Biochemist: Let's begin with the two sequences. The first is the target, a glutaredoxin domain-containing protein from Rhabditina, a group of nematode worms.
Target: MGGVTSKVNVDVVQEQVKKDPVVMYTKNSCTFCNKAKDLFSDVKVAYKEVNLDSLKEAQPQDYLGIVNGLVYTTRQTSVPQIFICGRFVGGFTELEALRNAGHLFEAIAQCTGENAPQE
The second is the binder we start from, a nanobody.
Starting binder: EVQLVESGGGLVQAGGFLRLSCELRGSTFSNYAMAWFRQAPGKEREFVAGMYSNAFYAEFVKGRFTISRDNAKSTVYLQMSSLKPEDTAIYFCARGSGWILPDRPDRYDYWGRGTQVTVSS

Predicted complex (target, then binder):
């Protein structure tokens, strides 16, 4: 019966998404993840990628707890899942809307302590 | 004291390759953006490549250079291939906290002394 416990490690996810101003959870072969990466590259914004397939391979004992913690936090099972300053923004569509509204740099600046550069 | 120590520069023929290394000493590493800039004689210092988790490249790089980092060794690398005489410059390593616009020099608070790259035709 060991190992079947439904690990839900919300604390690990909360710590992870607060360590970097922009954190994105991805999987391999993910079209909208690639679109989000292209958007970040175009506007020149750094981000921390947490690839869930890589996590499963590298840390199989922690994987399920982290994925369950992520789903508990965001209520989403699809990728990408994007956090800015510890706050869930959504996936690519929501990121694109934030960029198009001219608020992306401002959102990132809230936790970096810098004045936002002009977008 | 915080120091950035570049190595790997030298003389190489056009079409050749070099790998530059830069070790950050006296500081944490994994929480900083790292970048390479270059300066040719009589020109302003220009951005080459930068990296936190993902990489950014100046347009002139066109896939010829690759930036990477090894957090365990507190080291950032620039793998340079298909080198051209135009790439001749002093290459500087920089550390910063800039999450936005990593190609701007003002995002970086510590700079190495640089390593010379000379590409002969």
């Amino acid at each position: 019966m060991g190992g079947v416990t439904s690990k839900v490690n919300v604390d690990v996810v909360q710590e992870q998404v607060k360590k970097d101003p922009v954190v994105m959870y991805t999987k391999n072969s993910c079209t909208f993840c690639n679109k989000a990466k292209d958007l970040f590259s175009d506007v020149k914004v750094a981000y921390k990628e947490v690839n869930l397939d890589s996590l499963k391979e590298a840390q199989p004992q922690d994987y399920l707890g982290i994925v369950n913690g992520l789903v508990y936090t965001t209520r989403q099972t699809s990728v990408p899942q994007i956090f800015i300053c510890g706050r869930f923004v959504g996936g690519f569509t929501e990121l694109e809307a934030l960029r198009n509204a001219g608020h992306l740099f401002e959102a990132i600046a809230q936790c970096t302590g810098e004045n936002a550069p002009q977008e | 004291e915080v120091q950035l120590v570049e190595s790997g520069g030298g003389l190489v023929q056009a079409g050749g390759f070099l790998r530059l290394s830069c070790e950050l000493r006296g500081s944490t590493f994994s929480n900083y953006a790292m970048a390479w800039f270059r300066q040719a004689p009589g020109k302003e210092r220009e951005f080459v490549a930068g990296m936190y988790s993902n990489a950014f490249y100046a347009e002139f790089v066109k896939g010829r250079f690759t930036i990477s980092r090894d957090n365990a060794k507190s080291t950032v690398y620039l793998q340079m291939s298909s080198l051209k005489p135009e790439d001749t410059a002093i290459y500087f390593c920089a550390r910063g906290s800039g999450w936005i616009l990593p190609d701007r020099p003002d995002r970086y608070d510590y700079w190495g002394r640089g390593t010379q790259v000379t590409v002969s035709s």

Biochemist: Where does the nanobody sit on the target?

Structural biologist: Mainly on loops, with helix residues alongside. CDR2 lies over the target's D20 and the stretch K44 to K48, through the binder's Y52, S53, N54 and F56. CDR3 reaches K44 and A46 too, and extends to the target's P21, F105, I108, T112 and P117. W99, I100 and L101 do most of that work, and the binder's D103 forms a salt bridge with the target's K44. Numbering simply runs along each chain. Every structure and every verdict on binding here is computed; nobody has measured any of it.

Biochemist: Trial 1 changes one CDR2 residue, N54->D. Does this edit weaken or strengthen predicted binding to the target?

Structural biologist: It weakens it, by a large predicted margin, so the starting design remains the current lead. N54's side chain hydrogen-bonds to the backbone of the target's Y47 and packs against that residue. With D54, the model finds no placement it can trust. The swap adds a negative charge at almost unchanged size, so I infer that the charge is poorly accommodated in this version of the binder.

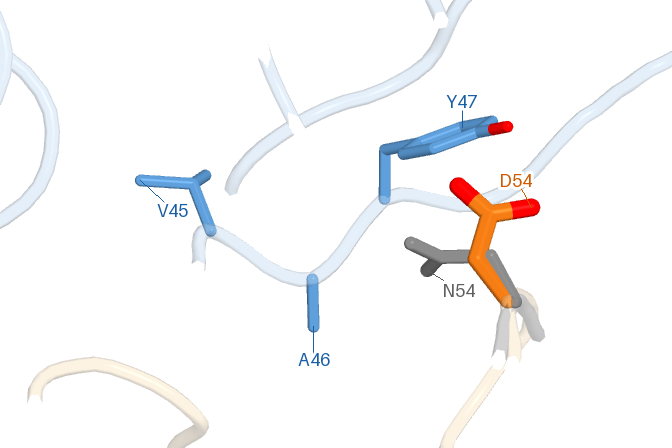
N54->D, with the variant laid onto the earlier design's pose: old side chain gray, new one orange, and target residues V45, A46 and Y47 in blue. Only one of the repeated predictions is pictured each time, with dashes for its possible hydrogen bonds; the description keeps to bonds found in a majority of the models.

Biochemist: Trial 2 goes to the far end of CDR3, with R107->L. Can you tell me whether it improves or worsens predicted binding?

Structural biologist: It improves it, and the edit is carried forward. R107 only grazes the target's E114 and P117, and L107 makes no lasting contact at all. The gains lie elsewhere: the binder's R104 now forms a salt bridge with E114, Y52 packs on K48, and S53 packs on Y47. D103 no longer packs on K44. Perhaps the new charge pairing at E114 helps, but that is an inference.

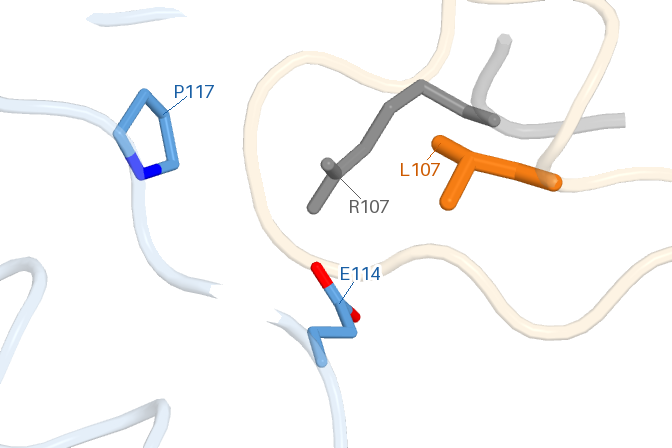
R107->L, shown with target residues E114 and P117.

Biochemist: Trial 3 pairs N54->D with P102->I, a CDR3 edit. Evaluate how the pair affects the binder compared with the current lead.

Structural biologist: It probably underperforms the lead by a wide margin, so neither edit is kept. In the lead, N54 hydrogen-bonds to the backbone of the target's V45 and Y47 and packs on A46 and Y47, while P102 packs on K44. Neither new side chain gets a dependable placement. An added negative charge at 54 may again be the difficulty, though the pair can't tell us which edit does the damage.

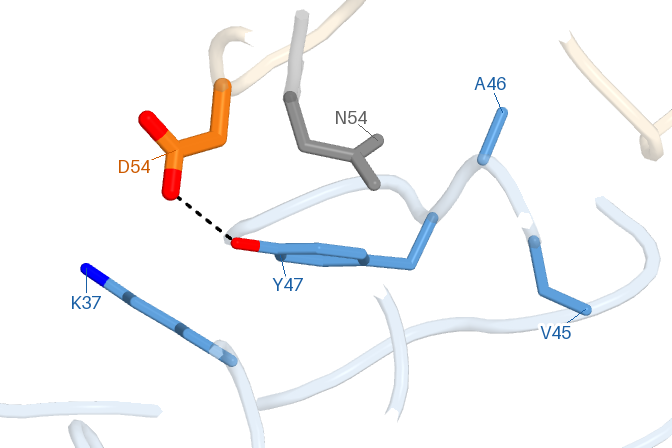
N54->D from the paired edit, shown with target residues K37, V45, A46 and Y47.

Biochemist: Trial 4 stays in CDR2 and makes two edits, Y52->M and F56->W. True or false: together they would cost the binder some of its binding to the target.

Structural biologist: True; a large loss is predicted, and the lead stands. Y52 packs on the target's A46 and K48, and F56 on K44, V45 and A46. The model can't place either replacement with confidence. M52 gives up an aromatic ring and W56 is bulkier than phenylalanine, so either could plausibly disturb the fit. The trial doesn't separate them.

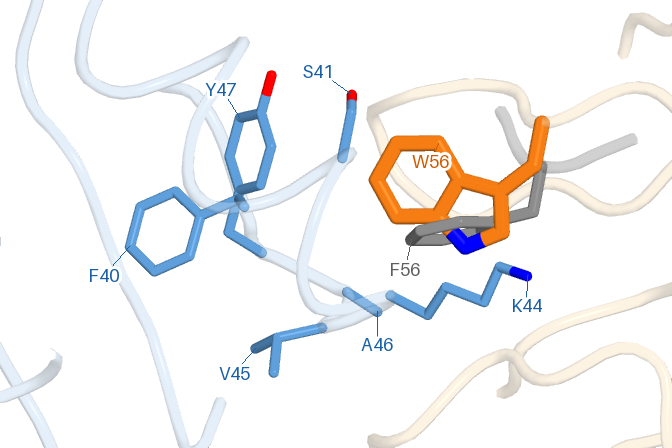
F56->W, shown with target residues F40, S41, K44, V45, A46 and Y47.

Biochemist: Trial 5 combines three edits: N54->D, P102->I and, in CDR3, D106->E. Rank the triple against the current lead: which is predicted to bind more strongly?

Structural biologist: The lead, by a large predicted margin. Yet this time the new residues are placed. D54 hydrogen-bonds to the target's Y47 and packs on it, and I102 packs on K44 and shares a backbone hydrogen bond with it. Position 106 has no steady contact before or after. The whole pose shifts, though: W99 loses its backbone hydrogen bond to A46 and its packing on Y47, and I100 comes away from F105. Those losses may outweigh the local gains.

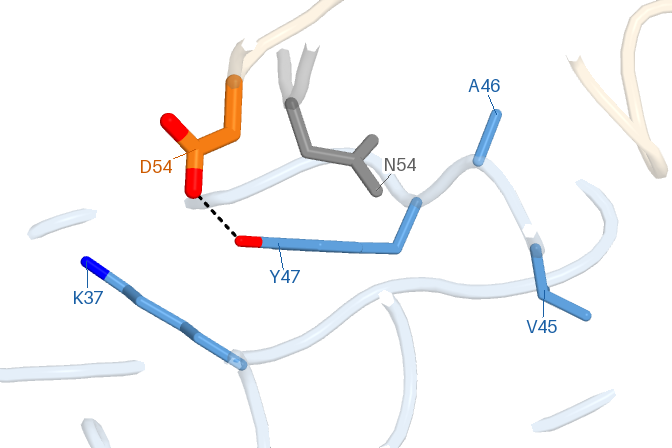
N54->D from the triple edit, shown with target residues K37, V45, A46 and Y47.

Biochemist: Trial 6 tries N54->Q in CDR2 with S97->E at the start of CDR3. Does the pair weaken or strengthen predicted binding?

Structural biologist: It weakens it, again by a lot, and the lead is unchanged. N54 has its contacts with V45, A46 and Y47 to lose, while S97 merely brushes the target's E114. Neither replacement is placed reliably. E97 would bring a negative charge near the negative E114, which may count against it, but the longer Q54 could equally be at fault.

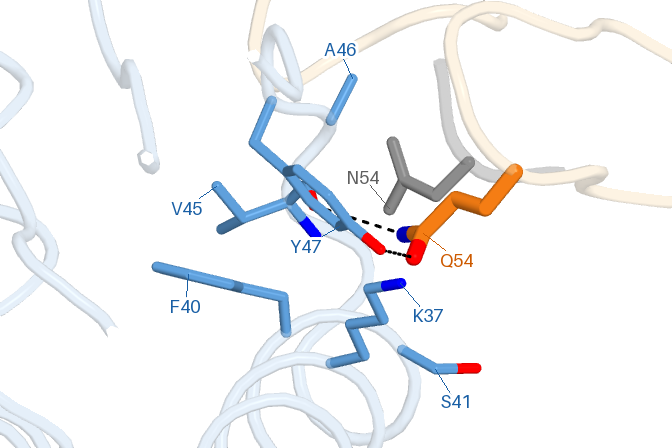
N54->Q, shown with target residues K37, F40, S41, V45, A46 and Y47.

Biochemist: Trial 7 makes two CDR3 edits, G98->S and D103->E. Can you tell me whether they improve or worsen predicted binding?

Structural biologist: They worsen it, plainly though not drastically, and neither is kept. E103 keeps the salt bridge to the target's K44 that D103 makes. S98 gains a hydrogen bond to E114, where G98 had only a glancing contact with A46. Against that, R104 loses its salt bridge with E114, and L101 its backbone hydrogen bond with K44. My inference is that one new polar contact doesn't repay those losses.

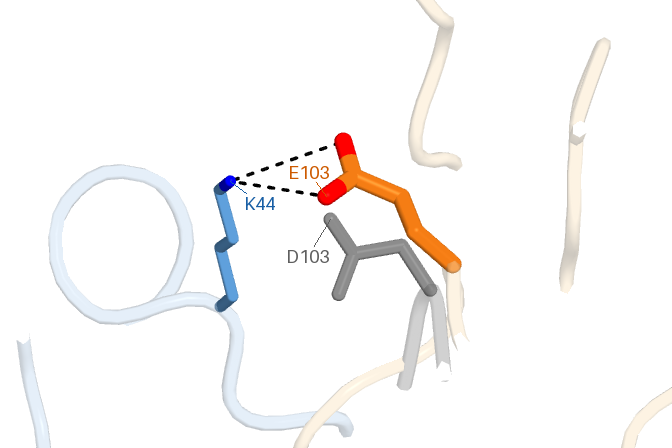
D103->E, shown with target residue K44.

Biochemist: Trial 8 returns to N54->D and P102->I, now joined by L107->R, which restores the original arginine. Evaluate this set against the current lead.

Structural biologist: It probably outperforms the lead, so all three edits are carried forward. D54 hydrogen-bonds to the target's Y47 and packs on it, I102 packs on K44 with a backbone hydrogen bond, and R107 forms a salt bridge with E114. The earlier trials help here. The same pair with L107 fares far worse in trial 3, so R107 matters in this setting, plausibly through its charge. N54->D without P102->I fails in trial 1, so I102 matters alongside D54 as well.

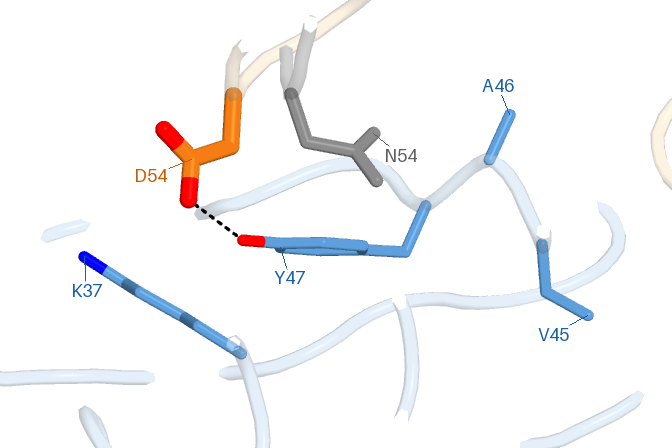
N54->D from this triple edit, shown with target residues K37, V45, A46 and Y47.

Biochemist: Trial 9 edits two residues away from the main contacts, A33->V in CDR1 and G96->L at the base of CDR3. True or false: this pair would cost the binder some of its binding.

Structural biologist: False; it is predicted to gain binding, and both edits are carried forward. V33 just grazes the target's A46, and L96 has no steady contact, so any benefit is probably indirect. Elsewhere, D54 gains a salt bridge with K37, despite sitting near the like-charged E49, and I100 packs on V45. W99 gives up its packing on D20 and A46. The larger side chains may help to support the loops, but the contacts don't prove it.

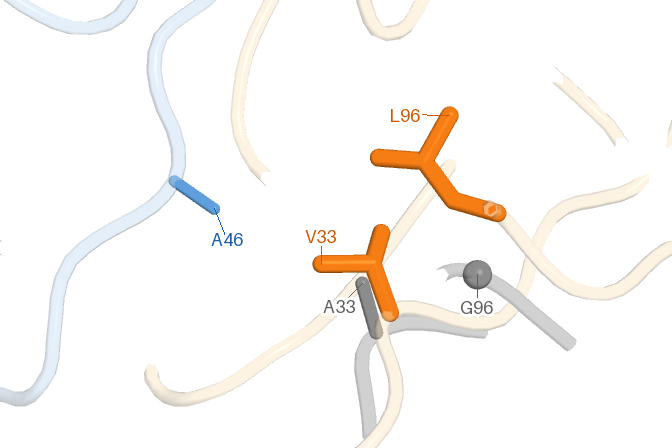
A33->V and G96->L, shown with target residue A46.

Biochemist: Trial 10 has one edit in CDR2, F56->S. Rank it against the current lead: which is predicted to bind more strongly?

Structural biologist: Neither; they look about equivalent, and the lead keeps F56. That residue packs on the target's S41, V45, A46 and Y47. S56 swaps all that for one hydrogen bond to S41, and D54 loses its salt bridge with K37. In return, W99 packs on D20 and A46, and L101 on F105. Those gains may offset the loss of the aromatic ring.

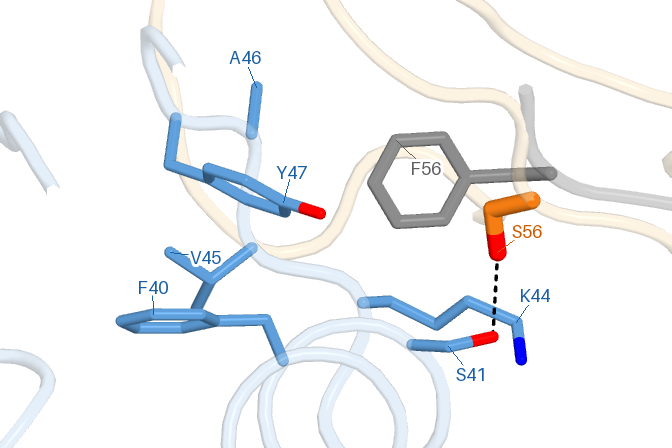
F56->S, shown with target residues F40, S41, K44, V45, A46 and Y47.

Biochemist: Trial 11 strips a CDR3 side chain back to hydrogen, with I100->G. Does this weaken or strengthen predicted binding?

Structural biologist: It weakens it, by a large predicted margin, and the lead holds. I100 packs on the target's V45, F105, I108, E114 and A116, and its backbone hydrogen-bonds to E114. G100 only skims K44 and V45. W99 and L101 pick up some contacts, but the likely problem is the missing hydrophobic side chain. As a single edit, this isolates position 100.

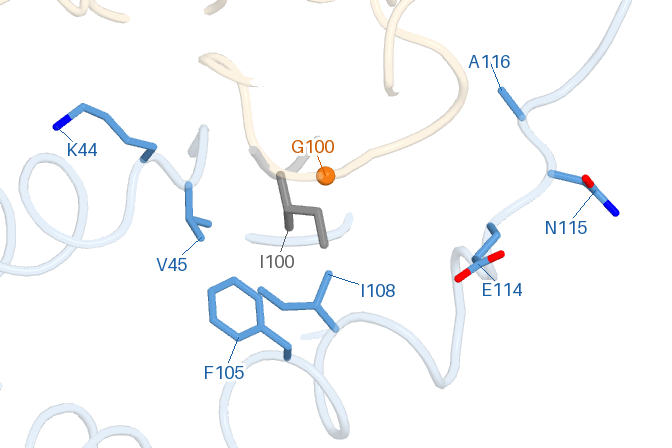
I100->G, shown with target residues K44, V45, F105, I108, E114, N115 and A116.

Biochemist: Trial 12 is another single CDR3 edit, G98->L. Can you tell me whether it improves or worsens predicted binding?

Structural biologist: It worsens it, by a plain margin, so G98 stays. G98 scarcely meets the target's E114, whereas L98 packs on it. W99 and L101 gain packing too. However, I100 loses V45 and A116, and R107 loses its hydrogen bond to the backbone of N115. I infer that the added bulk costs more at its neighbors than it earns itself.

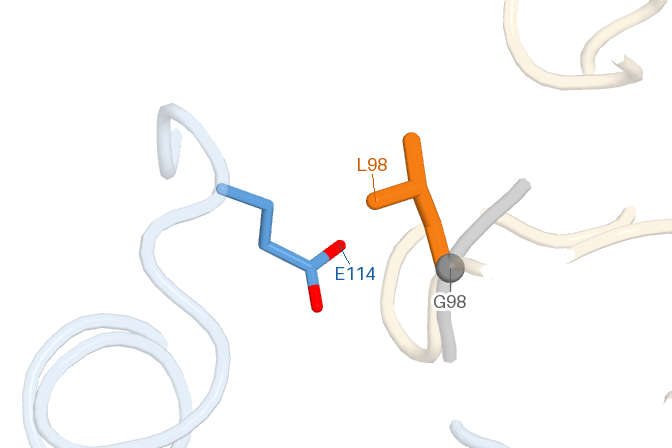
G98->L, shown with target residue E114.

Biochemist: Trial 13 combines G98->F with L101->M, both in CDR3. Evaluate the pair against the current lead.

Structural biologist: It probably underperforms the lead by a wide margin, and neither edit is kept. F98 packs on the target's E114. M101 retains L101's backbone hydrogen bond with K44 and its packing on P117, and adds F105. But D54 loses its salt bridge with K37, and I100 again loses V45 and A116. A bulky ring at 98 may be the cause, though L101->M can't be cleared.

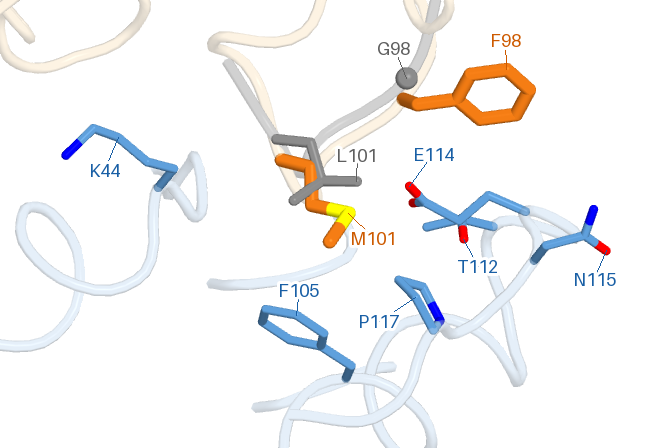
G98->F and L101->M, shown with target residues K44, F105, T112, E114, N115 and P117.

Biochemist: Trial 14 changes one CDR3 residue, I102->Q. True or false: it would cost the binder some of its binding.

Structural biologist: True; a large loss is predicted, and I102 stays. I102 packs on the target's K44 and shares a backbone hydrogen bond with it. Q102 has neither, only a light touch on P117. D54 also loses its salt bridge with K37, and both F56 and I100 lose V45. Replacing a hydrophobic side chain with a polar one probably suits this spot poorly.

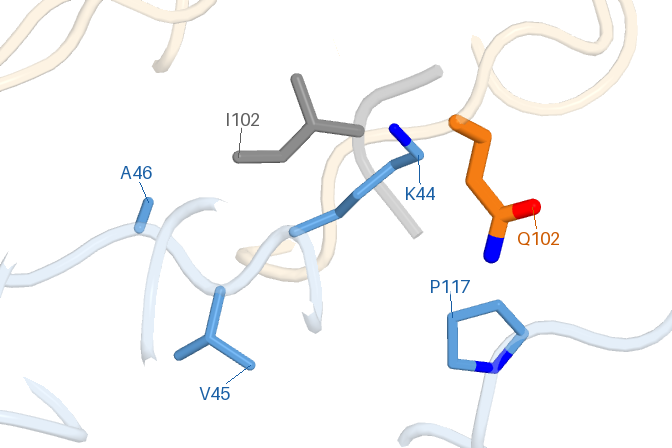
I102->Q, shown with target residues K44, V45, A46 and P117.

Biochemist: Trial 15 pairs Y52->R in CDR2 with G98->I in CDR3. Rank the pair against the current lead: which is predicted to bind more strongly?

Structural biologist: The lead, by a large predicted margin. Y52 hydrogen-bonds to the target's D20 and packs on D20, Y47 and K48. Neither R52 nor I98 is placed with any confidence. R52 could in principle pair with D20, but it would also put a positive charge near K48, which may count against it. The blame can't be divided between the two edits.

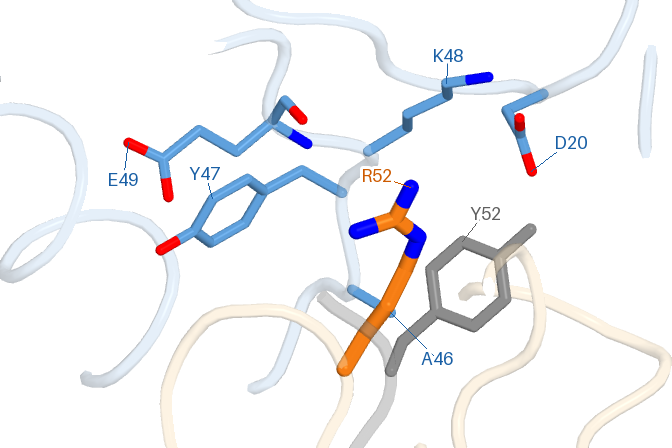
Y52->R, shown with target residues D20, A46, Y47, K48 and E49.

Biochemist: Trial 16 puts leucine at two CDR3 positions, I100->L and D103->L. Does the pair weaken or strengthen predicted binding?

Structural biologist: It weakens it considerably, and the lead is unchanged. L100 keeps its packing on the target's F105, I108 and E114, along with the backbone hydrogen bond to E114, but loses V45 and A116. L103 has no steady contact, where D103 packs on K44. Losing a negative charge beside that lysine is a plausible cause, but the two edits aren't separated.

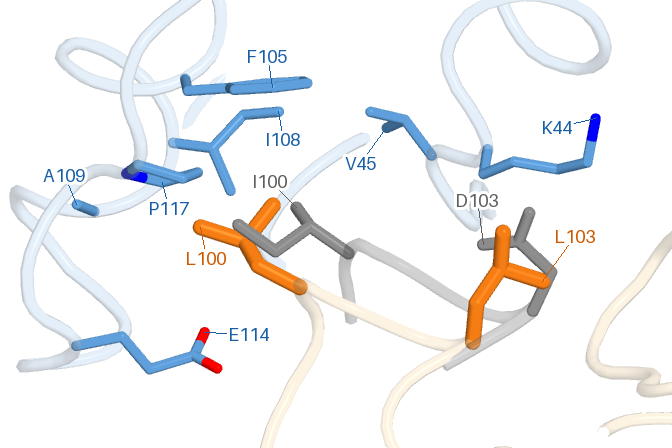
I100->L and D103->L, shown with target residues K44, V45, F105, I108, A109, E114 and P117.

Biochemist: Trial 17 makes two more CDR3 edits, W99->E and R107->N. Can you tell me whether they improve or worsen predicted binding?

Structural biologist: They worsen it, by a large predicted margin, and neither is kept. W99 packs on the target's P21 and T112, and its backbone hydrogen-bonds with A46 and E114. R107's side chain hydrogen-bonds to the backbone of N115. Neither replacement has a reliable placement. E99 trades a large aromatic for a negative charge near E114, a likely liability, though R107->N may contribute.

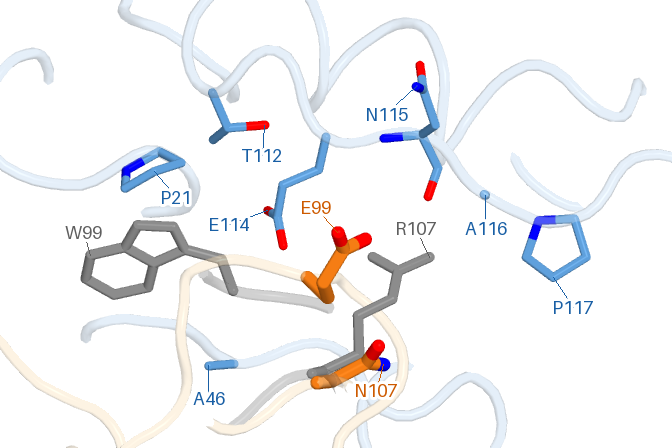
W99->E and R107->N, with the variant laid onto the earlier design's pose, shown with target residues P21, A46, T112, E114, N115, A116 and P117.

Biochemist: Trial 18 combines S53->W in CDR2 with I102->E in CDR3. Evaluate the pair against the current lead.

Structural biologist: It probably underperforms the lead by a wide margin, so S53 and I102 both stay. S53 packs on the target's K48 and E49 and hydrogen-bonds to E49's backbone, while I102 has its contacts with K44. The model trusts no placement for either new side chain. W53 is far bulkier than serine, which may be too much here, but I102->E could be just as responsible.

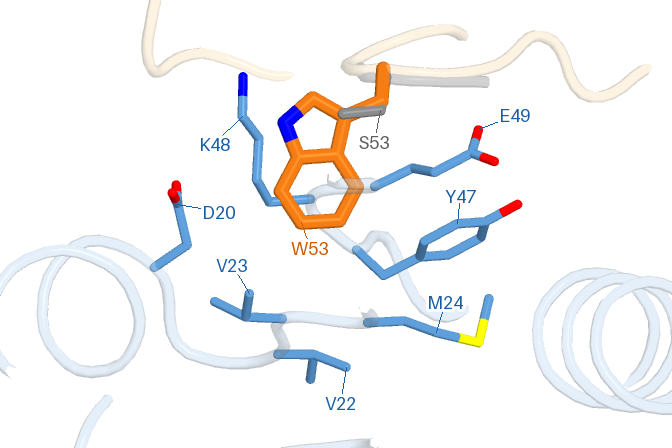
S53->W, with the variant laid onto the earlier design's pose, shown with target residues D20, V22, V23, M24, Y47, K48 and E49.

Biochemist: So which design finishes as the overall best?

Structural biologist: The one from trial 9. It differs from the start by A33->V, N54->D, G96->L and P102->I, with the original R107 back in place, and it is predicted to bind far better than the starting design.
Final binder: EVQLVESGGGLVQAGGFLRLSCELRGSTFSNYVMAWFRQAPGKEREFVAGMYSDAFYAEFVKGRFTISRDNAKSTVYLQMSSLKPEDTAIYFCARLSGWILIDRPDRYDYWGRGTQVTVSS

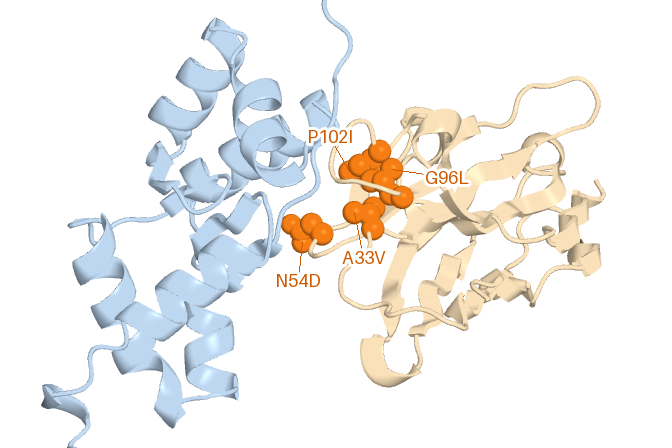
The whole final complex, with the target in pale blue, the binder in pale orange, and the side chains that differ from the start as orange spheres.

Biochemist: What does this target want from a binder, then?

Structural biologist: The predictions favor a hydrophobic CDR3 center. I100 is the clearest case, since glycine there is heavily penalized on its own. W99 looks important too, but its only replacement is tested alongside R107->N. At 102, isoleucine beside the target's K44 is favored over glutamine.

Biochemist: And the charged and polar positions?

Structural biologist: They depend on context. D54 can meet the target's Y47 and K37, but it is favored only when I102 and R107 are both present. R107 itself gives way to leucine in the starting background, yet is preferred once D54 and I102 are in. An acidic residue at 103 suits K44, although both edits there come with a partner. In CDR2, Y52 and S53 hold useful contacts, and every replacement tried, always in a pair, is predicted to do much worse. F56 is more forgiving, as serine roughly matches it.

Biochemist: What should a designer avoid?

Structural biologist: Side chains at G98: leucine alone is unfavorable, and serine, phenylalanine and isoleucine all appear in losing pairs. The predictions also advise against judging an edit by its own new contacts, because L98 gains packing and still loses overall. Finally, look beyond the interface: V33 and L96 barely meet the target, yet as a pair they are predicted to help.